# Designing a helical minibinder against a cyclic nucleotide-binding domain protein

The target is a cyclic nucleotide-binding domain protein from Posidoniimonas polymericola, possibly one domain of a longer chain.

Target sequence: MIMSAQVTADSLKNLKVFSAVPKDELQQVAELCEEVQIPAGSVLFRQNEEASDVYVIVDGEVSLVVCDAISACRQIGVARAGELVGWSSVLERRLLTDMACANTAVTALKIDGSALLDYCQSHTKFGFELMRMTALTIAERLSGTRNQLMEVHGTHLPEVRLESD

Starting binder, 90 residues: GKEREELIKELQQILDKLEEEMREFASFFRRLREAFIDEEKRKKKDDDGDDDEFSPELFQLFKELMKALEQLVETYEEFEKLFFKLKKEQ

In silico complex, binder last:
């Protein structure tokens, strides 16, 4: 027999992804959530599977990994407490583009992706804040990747000099 | 060599596309934020404080912002796949 722990608005308020959401909306979101325990080494979802569930990390660490056809894999990000995994593929309504692996034992809130998307559309204040956090996450990752590209490329190319003049 | 240089060129082109799409998203986001503020002022003037639903026009803007975010995410994931290929080539 598997029992779910109750999820409350107060527990959501402390999570980064929900930090700017009004408390009265958090209780409705809490009712969509199921708290789950994921053992270290377990896979939350696999690349090329249909996007279904979204996970908000409460405790622990999840690596996001992309593998090519020859089984070479690259970690593209790490999700920690307060962060979402699986949301971008639900948003795109496409197959999952990465794999999520628990690096540690993980406590997470599991949310049906379709329900979360529908909730955002009917509760536009919540949807607005979630999209803002998603865009900020992408901007941070893009900035980091741009710096890595410049390190590989810019120590060798004069274009960096021209831009800084 | 030659393969690496073409890969870097492709990455630079996609990065430029990403920056353009990020700029476009930021523009839509700003428009929607301003529309939120105007709608909140209108609700307070009309003394209708508990209505969380917005006009059909505002809701359509929200849907368009979501679509712009979807495009941005898709392009970012293309960039990451190609960048992974560059890092692996060393």
């Amino acid at each position: 027999m598997i029992m779910s722990a109750q999820v409350t608005a107060d527990s959501l308020k402390n999570l980064k992804v929900f930090s700017a959401v009004p408390k009265d909306e958090l209780q409705q979101v809490a009712e969509l959530c199921e708290e789950v325990q994921i053992p270290a080494g377990s896979v939350l979802f696999r690349q090329n599977e249909e996007a279904s569930d979204v996970y908000v990390i409460v405790d622990g660490e999840v690596s996001l990994v992309v593998c090519d056809a020859i089984s070479a894999c690259r970690q593209i990000g790490v999700a920690r407490a307060g962060e979402l995994v699986g949301w971008s593929s639900v948003l795109e309504r496409r197959l999952l583009t990465d794999m999520a692996c628990a690096n540690t034992a993980v406590t997470a809130l599991k949310i049906d992706g379709s329900a979360l998307l529908d909730y955002c559309q009917s509760h536009t204040k919540f949807g607005f804040e979630l999209m803002r956090m998603t865009a900020l996450t992408i901007a941070e990752r893009l900035s980091g990747t741009r710096n890595q590209l410049m390190e590989v490329h810019g120590t060798h190319l004069p274009e960096v000099r021209l831009e800084s003049d | 060599g030659k393969e690496r240089e073409e890969l870097i060129k492709e990455l630079q082109q996609i990065l430029d596309k990403l920056e353009e799409e990020m700029r476009e998203f930021a523009s839509f986001f700003r428009r929607l934020r301003e529309a939120f503020i105007d709608e909140e002022k209108r609700k307070k003037k009309d003394d209708d404080g508990d209505d969380d639903e917005f006009s059909p026009e505002l809701f359509q803007l929200f849907k368009e912002l979501m679509k712009a975010l979807e495009q941005l995410v898709e392009t970012y994931e293309e960039f990451e796949k190609l960048f992974f290929k560059l890092k692996k080539e060393q």

The site is a largely hydrophobic helical surface running from the target's Phe128 and Met131 through Ile138 and Leu142 to Leu149, bordered by more polar loops and strands. The binder lays two helices along it. All structures and changes in binding here are computed, with none measured in an experiment.

Each round is compared with the working design, the best one so far. Mutated residues are always the binder's, and the partners they contact are the target's.

## Round 1

Phe62Tyr, Glu70Asn and Phe84Glu leave predicted binding about the same. On helix 2, Tyr62 keeps Thr124, Gly127 and Met131 but loses Cys120 and Gln121, while Asn70 settles against Leu91. Glu84 trades aromatic packing for a salt bridge to Arg74, but also sits near the negative Asp68, so the effects may cancel. The starting design stays.

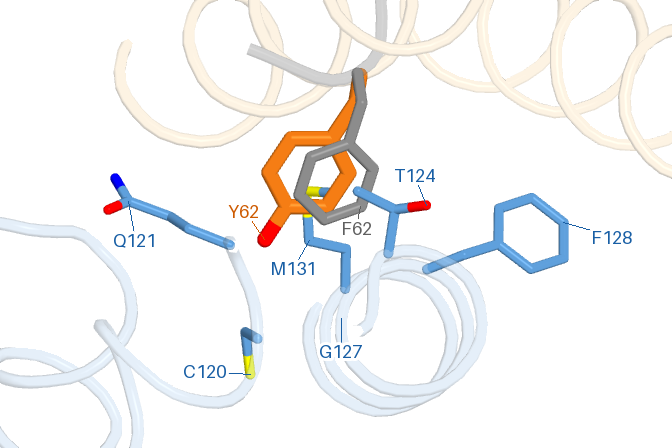
Phe62Tyr near the target's Thr124, Gly127 and Met131, with the old side chain gray, the new one orange and target residues blue. Only one of the repeated predictions is pictured each time, with dashes for its possible hydrogen bonds; the text follows the consensus of the predictions, so the two can differ.

## Round 2

With Glu70Lys, Phe83Leu and Lys88Val, the design comes out roughly level in the prediction. Lys70 packs against Leu91 and Glu92 but approaches the positive Arg93. The smaller Leu83 only grazes Thr145, Gln148 and Leu149, and Val88 gives up the salt bridge to Asp68. New helix 1 contacts with the target's tail may compensate. Nothing is kept.

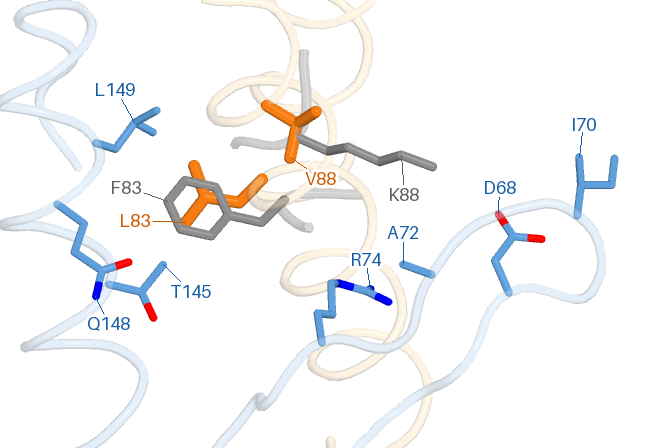
Phe83Leu and Lys88Val with the target's Asp68, Arg74, Thr145 and Leu149.

## Round 3

Phe25Trp, Leu69His and Glu77Leu are predicted to impair binding severely, and are dropped. The model finds no reliable placement for the binder. Histidine brings polar atoms to where Leu69 meets Leu91 and Met131, and Leu77 cannot reproduce the hydrogen bond to Thr97. Tryptophan may also crowd Ala135, but the causes cannot be separated.

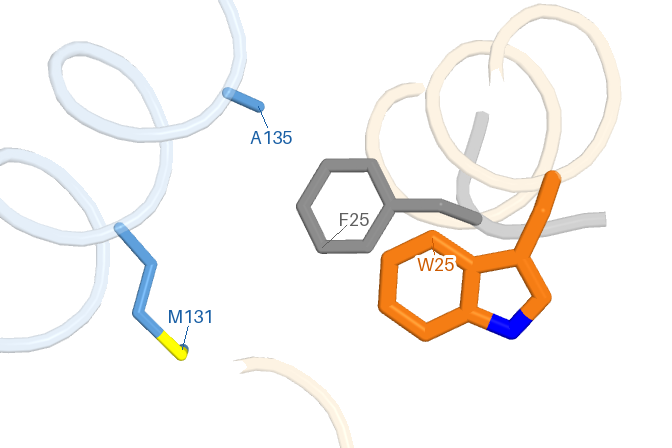
Phe25Trp, overlaid on the earlier pose, beside the target's Met131 and Ala135.

## Round 4

The variant carrying Glu19Asp, Leu69Trp and Glu77Asp is more likely to bind, by the model, and becomes the working design. The pose shifts. Trp69 packs against Val90, Met131 and Thr134 and hydrogen-bonds to Thr134, suggesting that this spot suits a large, mostly nonpolar ring with one donor.

Asp77 escapes the glutamate's like-charge pairing with Glu92, gaining a salt bridge to Arg94 and a hydrogen bond to Ser88. Asp19 loses the salt bridge to Arg146, so the helix 2 pair is the likelier source of the gain.

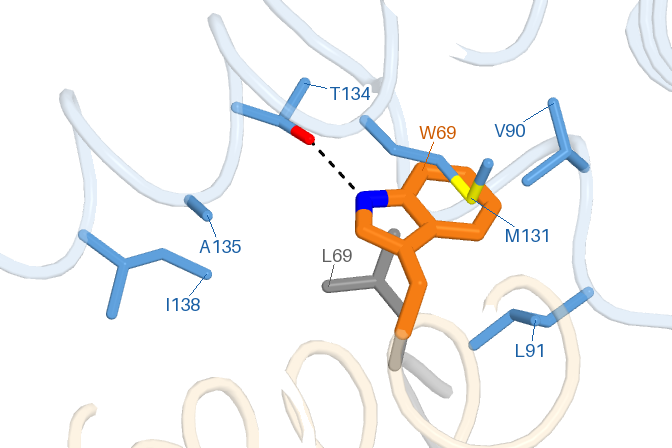
Leu69Trp among the target's Val90, Leu91, Met131 and Thr134.

## Round 5

Gln12Met and Arg33Val, both on helix 1, come out far behind in the prediction and are discarded. No dependable pose remains. Gln12 only brushes His153 and Thr155, whereas Arg33 lies against Phe128. A short, branched valine may cover that ring poorly, though these few contacts hardly explain so large a drop.

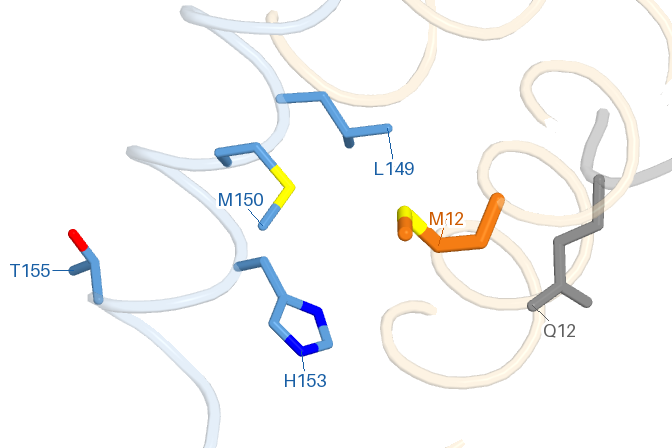
Gln12Met near the target's His153 and Thr155.

## Round 6

Together, Leu72Phe, Tyr76Phe and Phe83Tyr make the design less likely to bind, by the model, and are not kept. The binder sits differently. Position 72 moves from Ala135 and Ile138 to Leu142 and Thr145, and position 76 from around Arg141 to Thr145 and Leu149. Tyr83 reaches His153 and hydrogen-bonds to the backbone of Val152. Helix 2 seems to have slid along the target into a poorer fit.

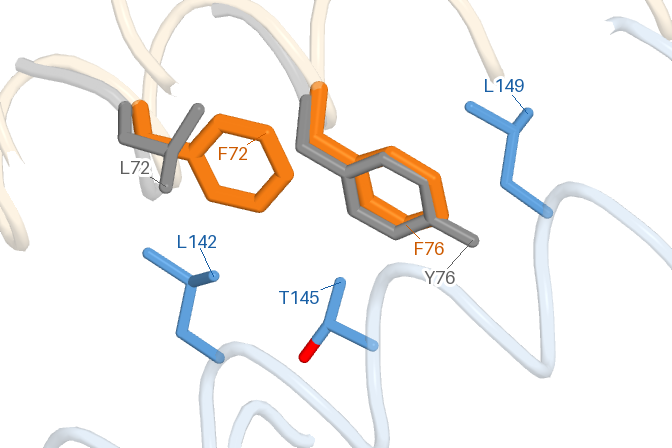
Tyr76Phe and Leu72Phe, with the old binder overlaid on the new pose, by the target's Leu142, Thr145 and Leu149.

## Round 7

A large predicted loss of binding follows Leu18Phe, Glu70Asp and Leu86Glu, so the working design stands. The variant cannot be placed with confidence. Phenylalanine may be too bulky where Leu18 meets Leu142, and Glu86 puts a charge where leucine touches Val152. Asp70 shortens a side chain that rests on Leu91.

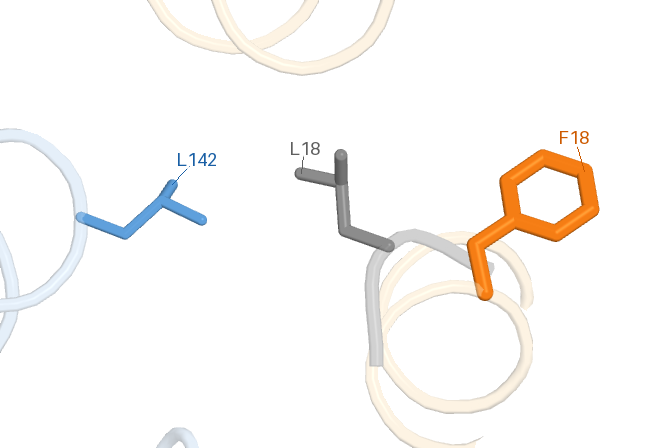
Leu18Phe, superimposed on the earlier pose, next to the target's Leu142.

## Round 8

Gln12Glu, Phe54Asn and Asp77Pro leave the design much less likely to bind, by the model, and are rejected. The pose becomes uncertain. Proline cannot make Asp77's bonds to Ser88 and Arg94 and tends to break helices, making it the natural suspect. However, Asn54 also removes a loop aromatic that touches Thr124, and Glu12 adds charge at the rim.

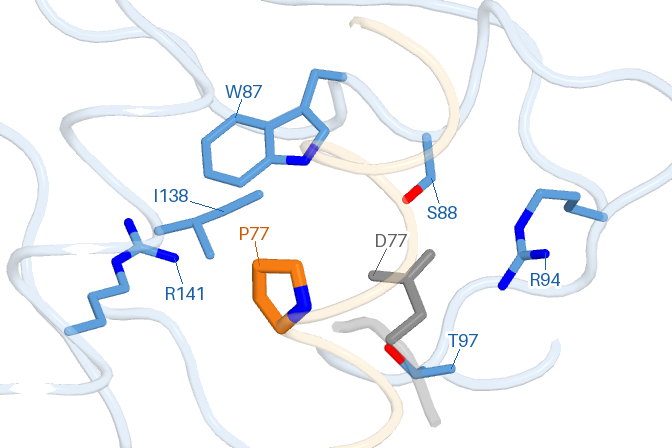
Asp77Pro, placed on the earlier pose, with the target's Ser88, Arg94 and Thr97.

## Round 9

Arg33His with Phe62Tyr falls far behind in the prediction, and neither is kept. There is no trustworthy pose to inspect. Tyr62 was tolerated in round 1, which points toward the loss of Arg33's long side chain against Phe128. That earlier variant differed elsewhere, though, so the hydroxyl could still be unwelcome near Met131 here.

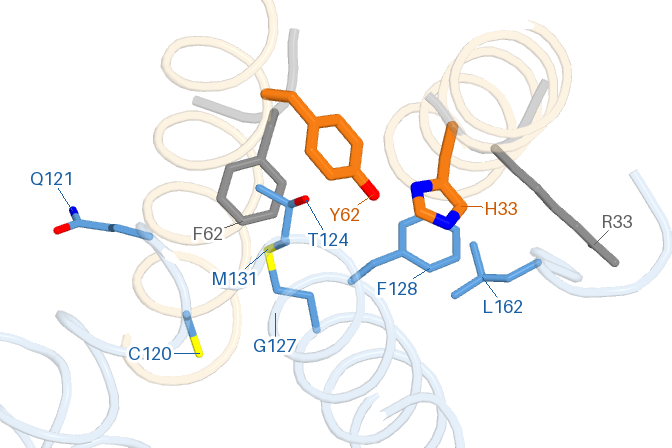
Phe62Tyr and Arg33His, overlaid on the earlier pose, with the target's Thr124, Phe128 and Met131.

## Round 10

Arg33Phe and Tyr76Asp are predicted to impair binding greatly and are set aside. Again the binder has no convincing placement. Tyr76 covers Ile138, Arg141 and Leu142, and a small charged aspartate would probably leave that surface bare, even with an arginine nearby. Phe33 might have stacked on Phe128, but its effect cannot be read separately.

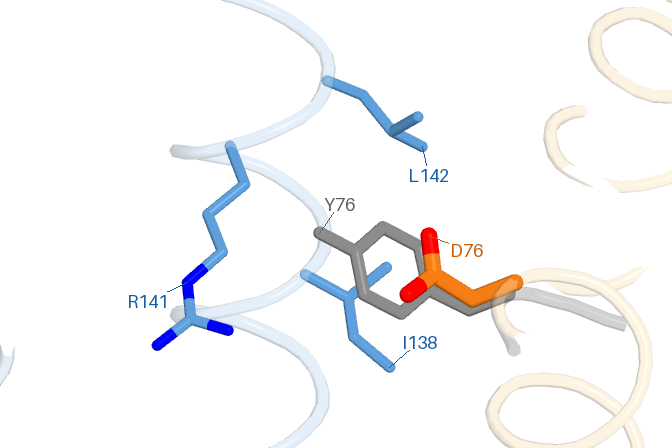
Tyr76Asp, laid over the earlier pose, against the target's Ile138, Arg141 and Leu142.

## Round 11

Lys87Met and Gln90Glu come out far ahead in the prediction, and both enter the working design. Lys87 lay against Arg74, one positive side chain beside another. Methionine keeps that contact without the charge and adds Gln148 and Val152, which plausibly explains the gain, since the terminal Glu90 makes no lasting contact. Elsewhere, the binder's Glu80 gains packing on Thr97 and Asp98, while its Trp69 loses the hydrogen bond to Thr134.

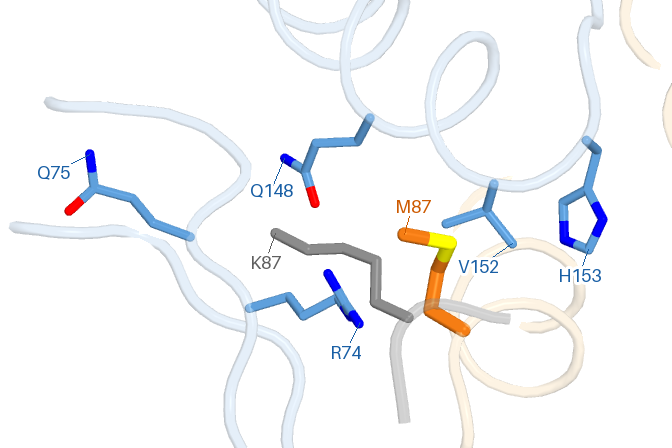
Lys87Met with the target's Arg74, Gln148 and Val152.

## Round 12

Leu65Met and Lys81Leu make little difference to predicted binding and are not adopted. Met65 touches Phe128 and Met131 just as leucine did, and Leu81 takes over lysine's contact with Thr97. Each new side chain seems to supply much the same nonpolar surface as the old one.

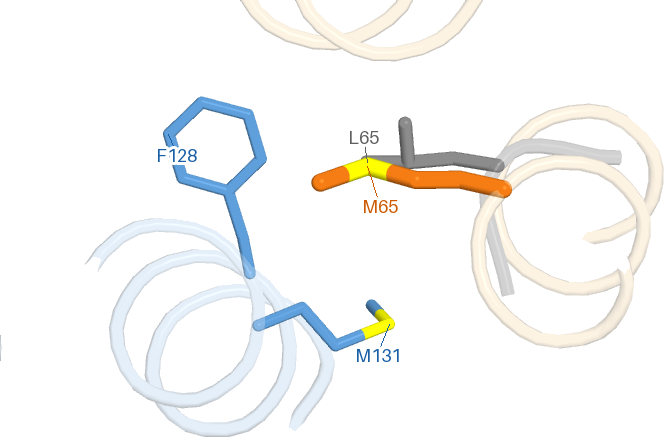
Leu65Met beside the target's Phe128 and Met131.

## Round 13

By the model, Tyr76Ile, Phe83Gln and Leu86Asn make binding far less likely, and all are dropped. No credible pose emerges. Ile76 removes the ring over Ile138 and Leu142, Gln83 puts an amide where phenylalanine meets Ile76 and Leu149 of the target, and Asn86 replaces a leucine resting on His153. The combined loss of nonpolar packing is probably too much.

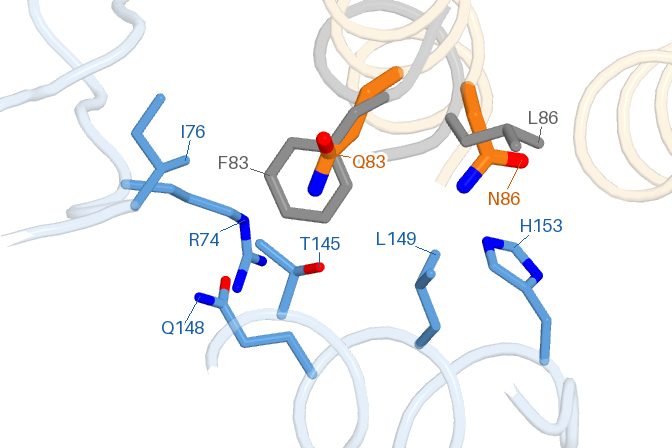
Phe83Gln and Leu86Asn, overlaid on the earlier pose, with the target's Ile76, Leu149 and His153.

## Round 14

The prediction puts Phe36Glu and Phe79Leu far behind, so the working design is unchanged. The model cannot settle on a pose. Phe36 packs against Thr124, Lys125 and Phe128, and a possible salt bridge from glutamate to Lys125 may be a poor substitute. Leu79 offers less surface to Leu142, Thr145 and Leu149. Either could be responsible.

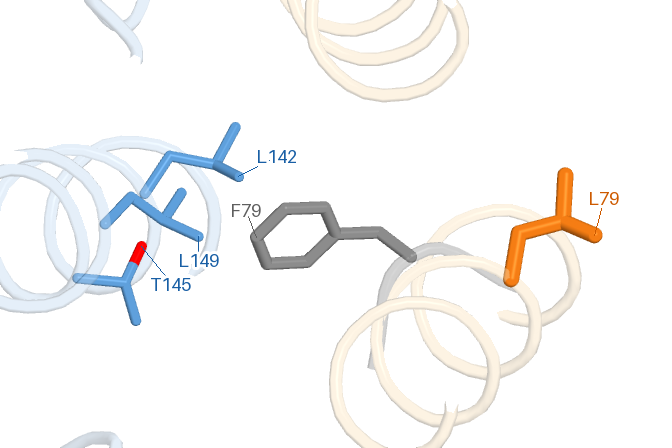
Phe79Leu, superimposed on the earlier pose, by the target's Leu142, Thr145 and Leu149.

## Round 15

Phe79Tyr, Lys88Val and Glu90Gln are predicted to improve binding and are carried forward. Tyr79 preserves the ring's packing on Leu142, Thr145 and Leu149 while adding hydrogen bonds to Thr145 and the backbone of Arg146.

Val88 extends lysine's contact with Asp68 to Val66, Cys67 and Arg74, and its backbone hydrogen-bonds to Ser71. The same valine found no steady partner in round 2, so its value probably depends on context. Gln90 restores the starting residue and stays clear of the target.

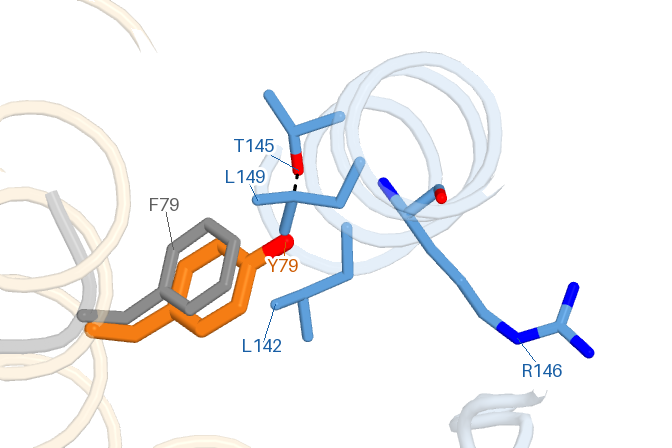
Phe79Tyr with the target's Leu142, Thr145, Arg146 and Leu149.

## Round 16

Glu5Lys, Glu74Met and Lys81Ile finish about even in the prediction and are left out. Position 5 has no stable partner with either charge. Met74 packs against Arg94, which glutamate only grazed, and Ile81 keeps the contact with Thr97. These look like peripheral positions with little to offer.

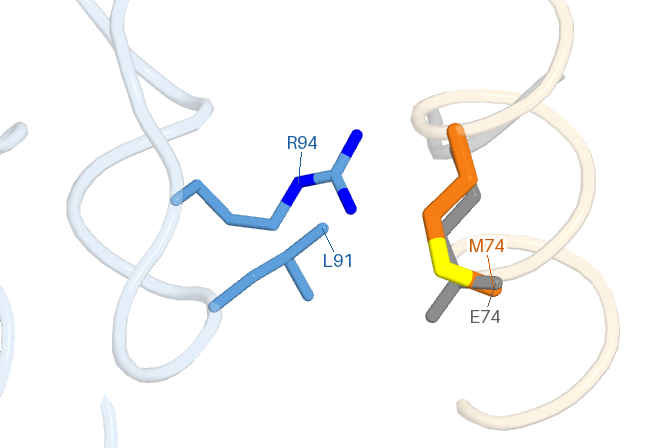
Glu74Met near the target's Leu91 and Arg94.

## Round 17

Met22Tyr and Leu65Ile are predicted to impair binding sharply and are rejected. Tyr22 keeps Ala139 and Leu162 and gains Ala135, but loses Val160, as does the binder's Leu18. Ile65 holds Met131 but loses Phe128, as does the binder's Arg33. The rigid ring may displace the target's tail, and isoleucine's branching may fit less well than leucine or methionine.

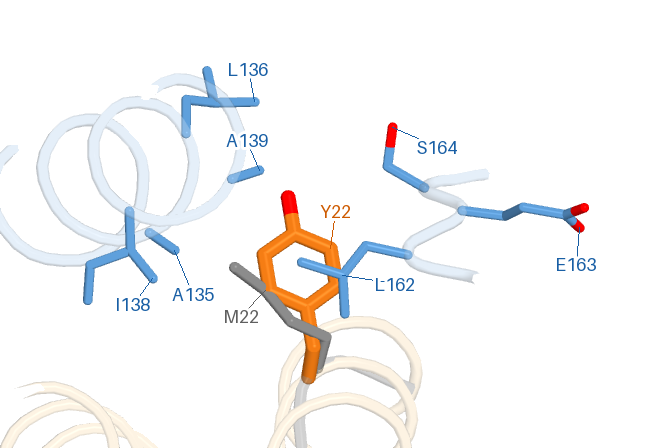
Met22Tyr among the target's Ala135, Ala139 and Leu162.

## What the target wants

The best design overall comes from round 15 and is far ahead of the start in the prediction. It carries Glu19Asp, Leu69Trp, Glu77Asp, Phe79Tyr, Lys87Met and Lys88Val.

Final sequence: GKEREELIKELQQILDKLDEEMREFASFFRRLREAFIDEEKRKKKDDDGDDDEFSPELFQLFKELMKAWEQLVETYDEYEKLFFKLMVEQ

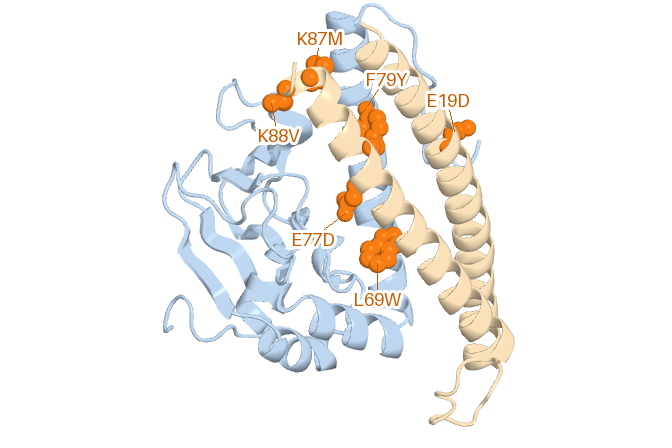
The final complex, with the target pale blue, the binder pale orange and side chains that differ from the start as orange spheres.

The predictions favor a continuous nonpolar binder face, although mutations were always tested in groups and single-position preferences remain inferences. On helix 1, Leu15, Leu18 and Met22 hold the target's tail around Val160, while Phe29, Arg33 and Phe36 surround Phe128. On helix 2, Phe62 and leucine or methionine at 65 cover Met131, and Tyr76 and Phe83 lie along the target's helix from Ile138 to Leu149.

The favored additions combine packing with well-placed polar groups: tryptophan at 69 by Thr134, tyrosine at 79 by Thr145, and aspartate at 77 by Ser88 and Arg94. Near the target's Arg74, uncharged methionine at 87 and valine at 88 are preferred to the original lysines.

The predictions argue against charged or small polar residues at the binder's packing positions 36, 76, 83 and 86, proline within helix 2, and bulky rings at 18 or 22. Every variant that replaces Arg33 or Tyr76 also fares worse in the model, so both are best left in place.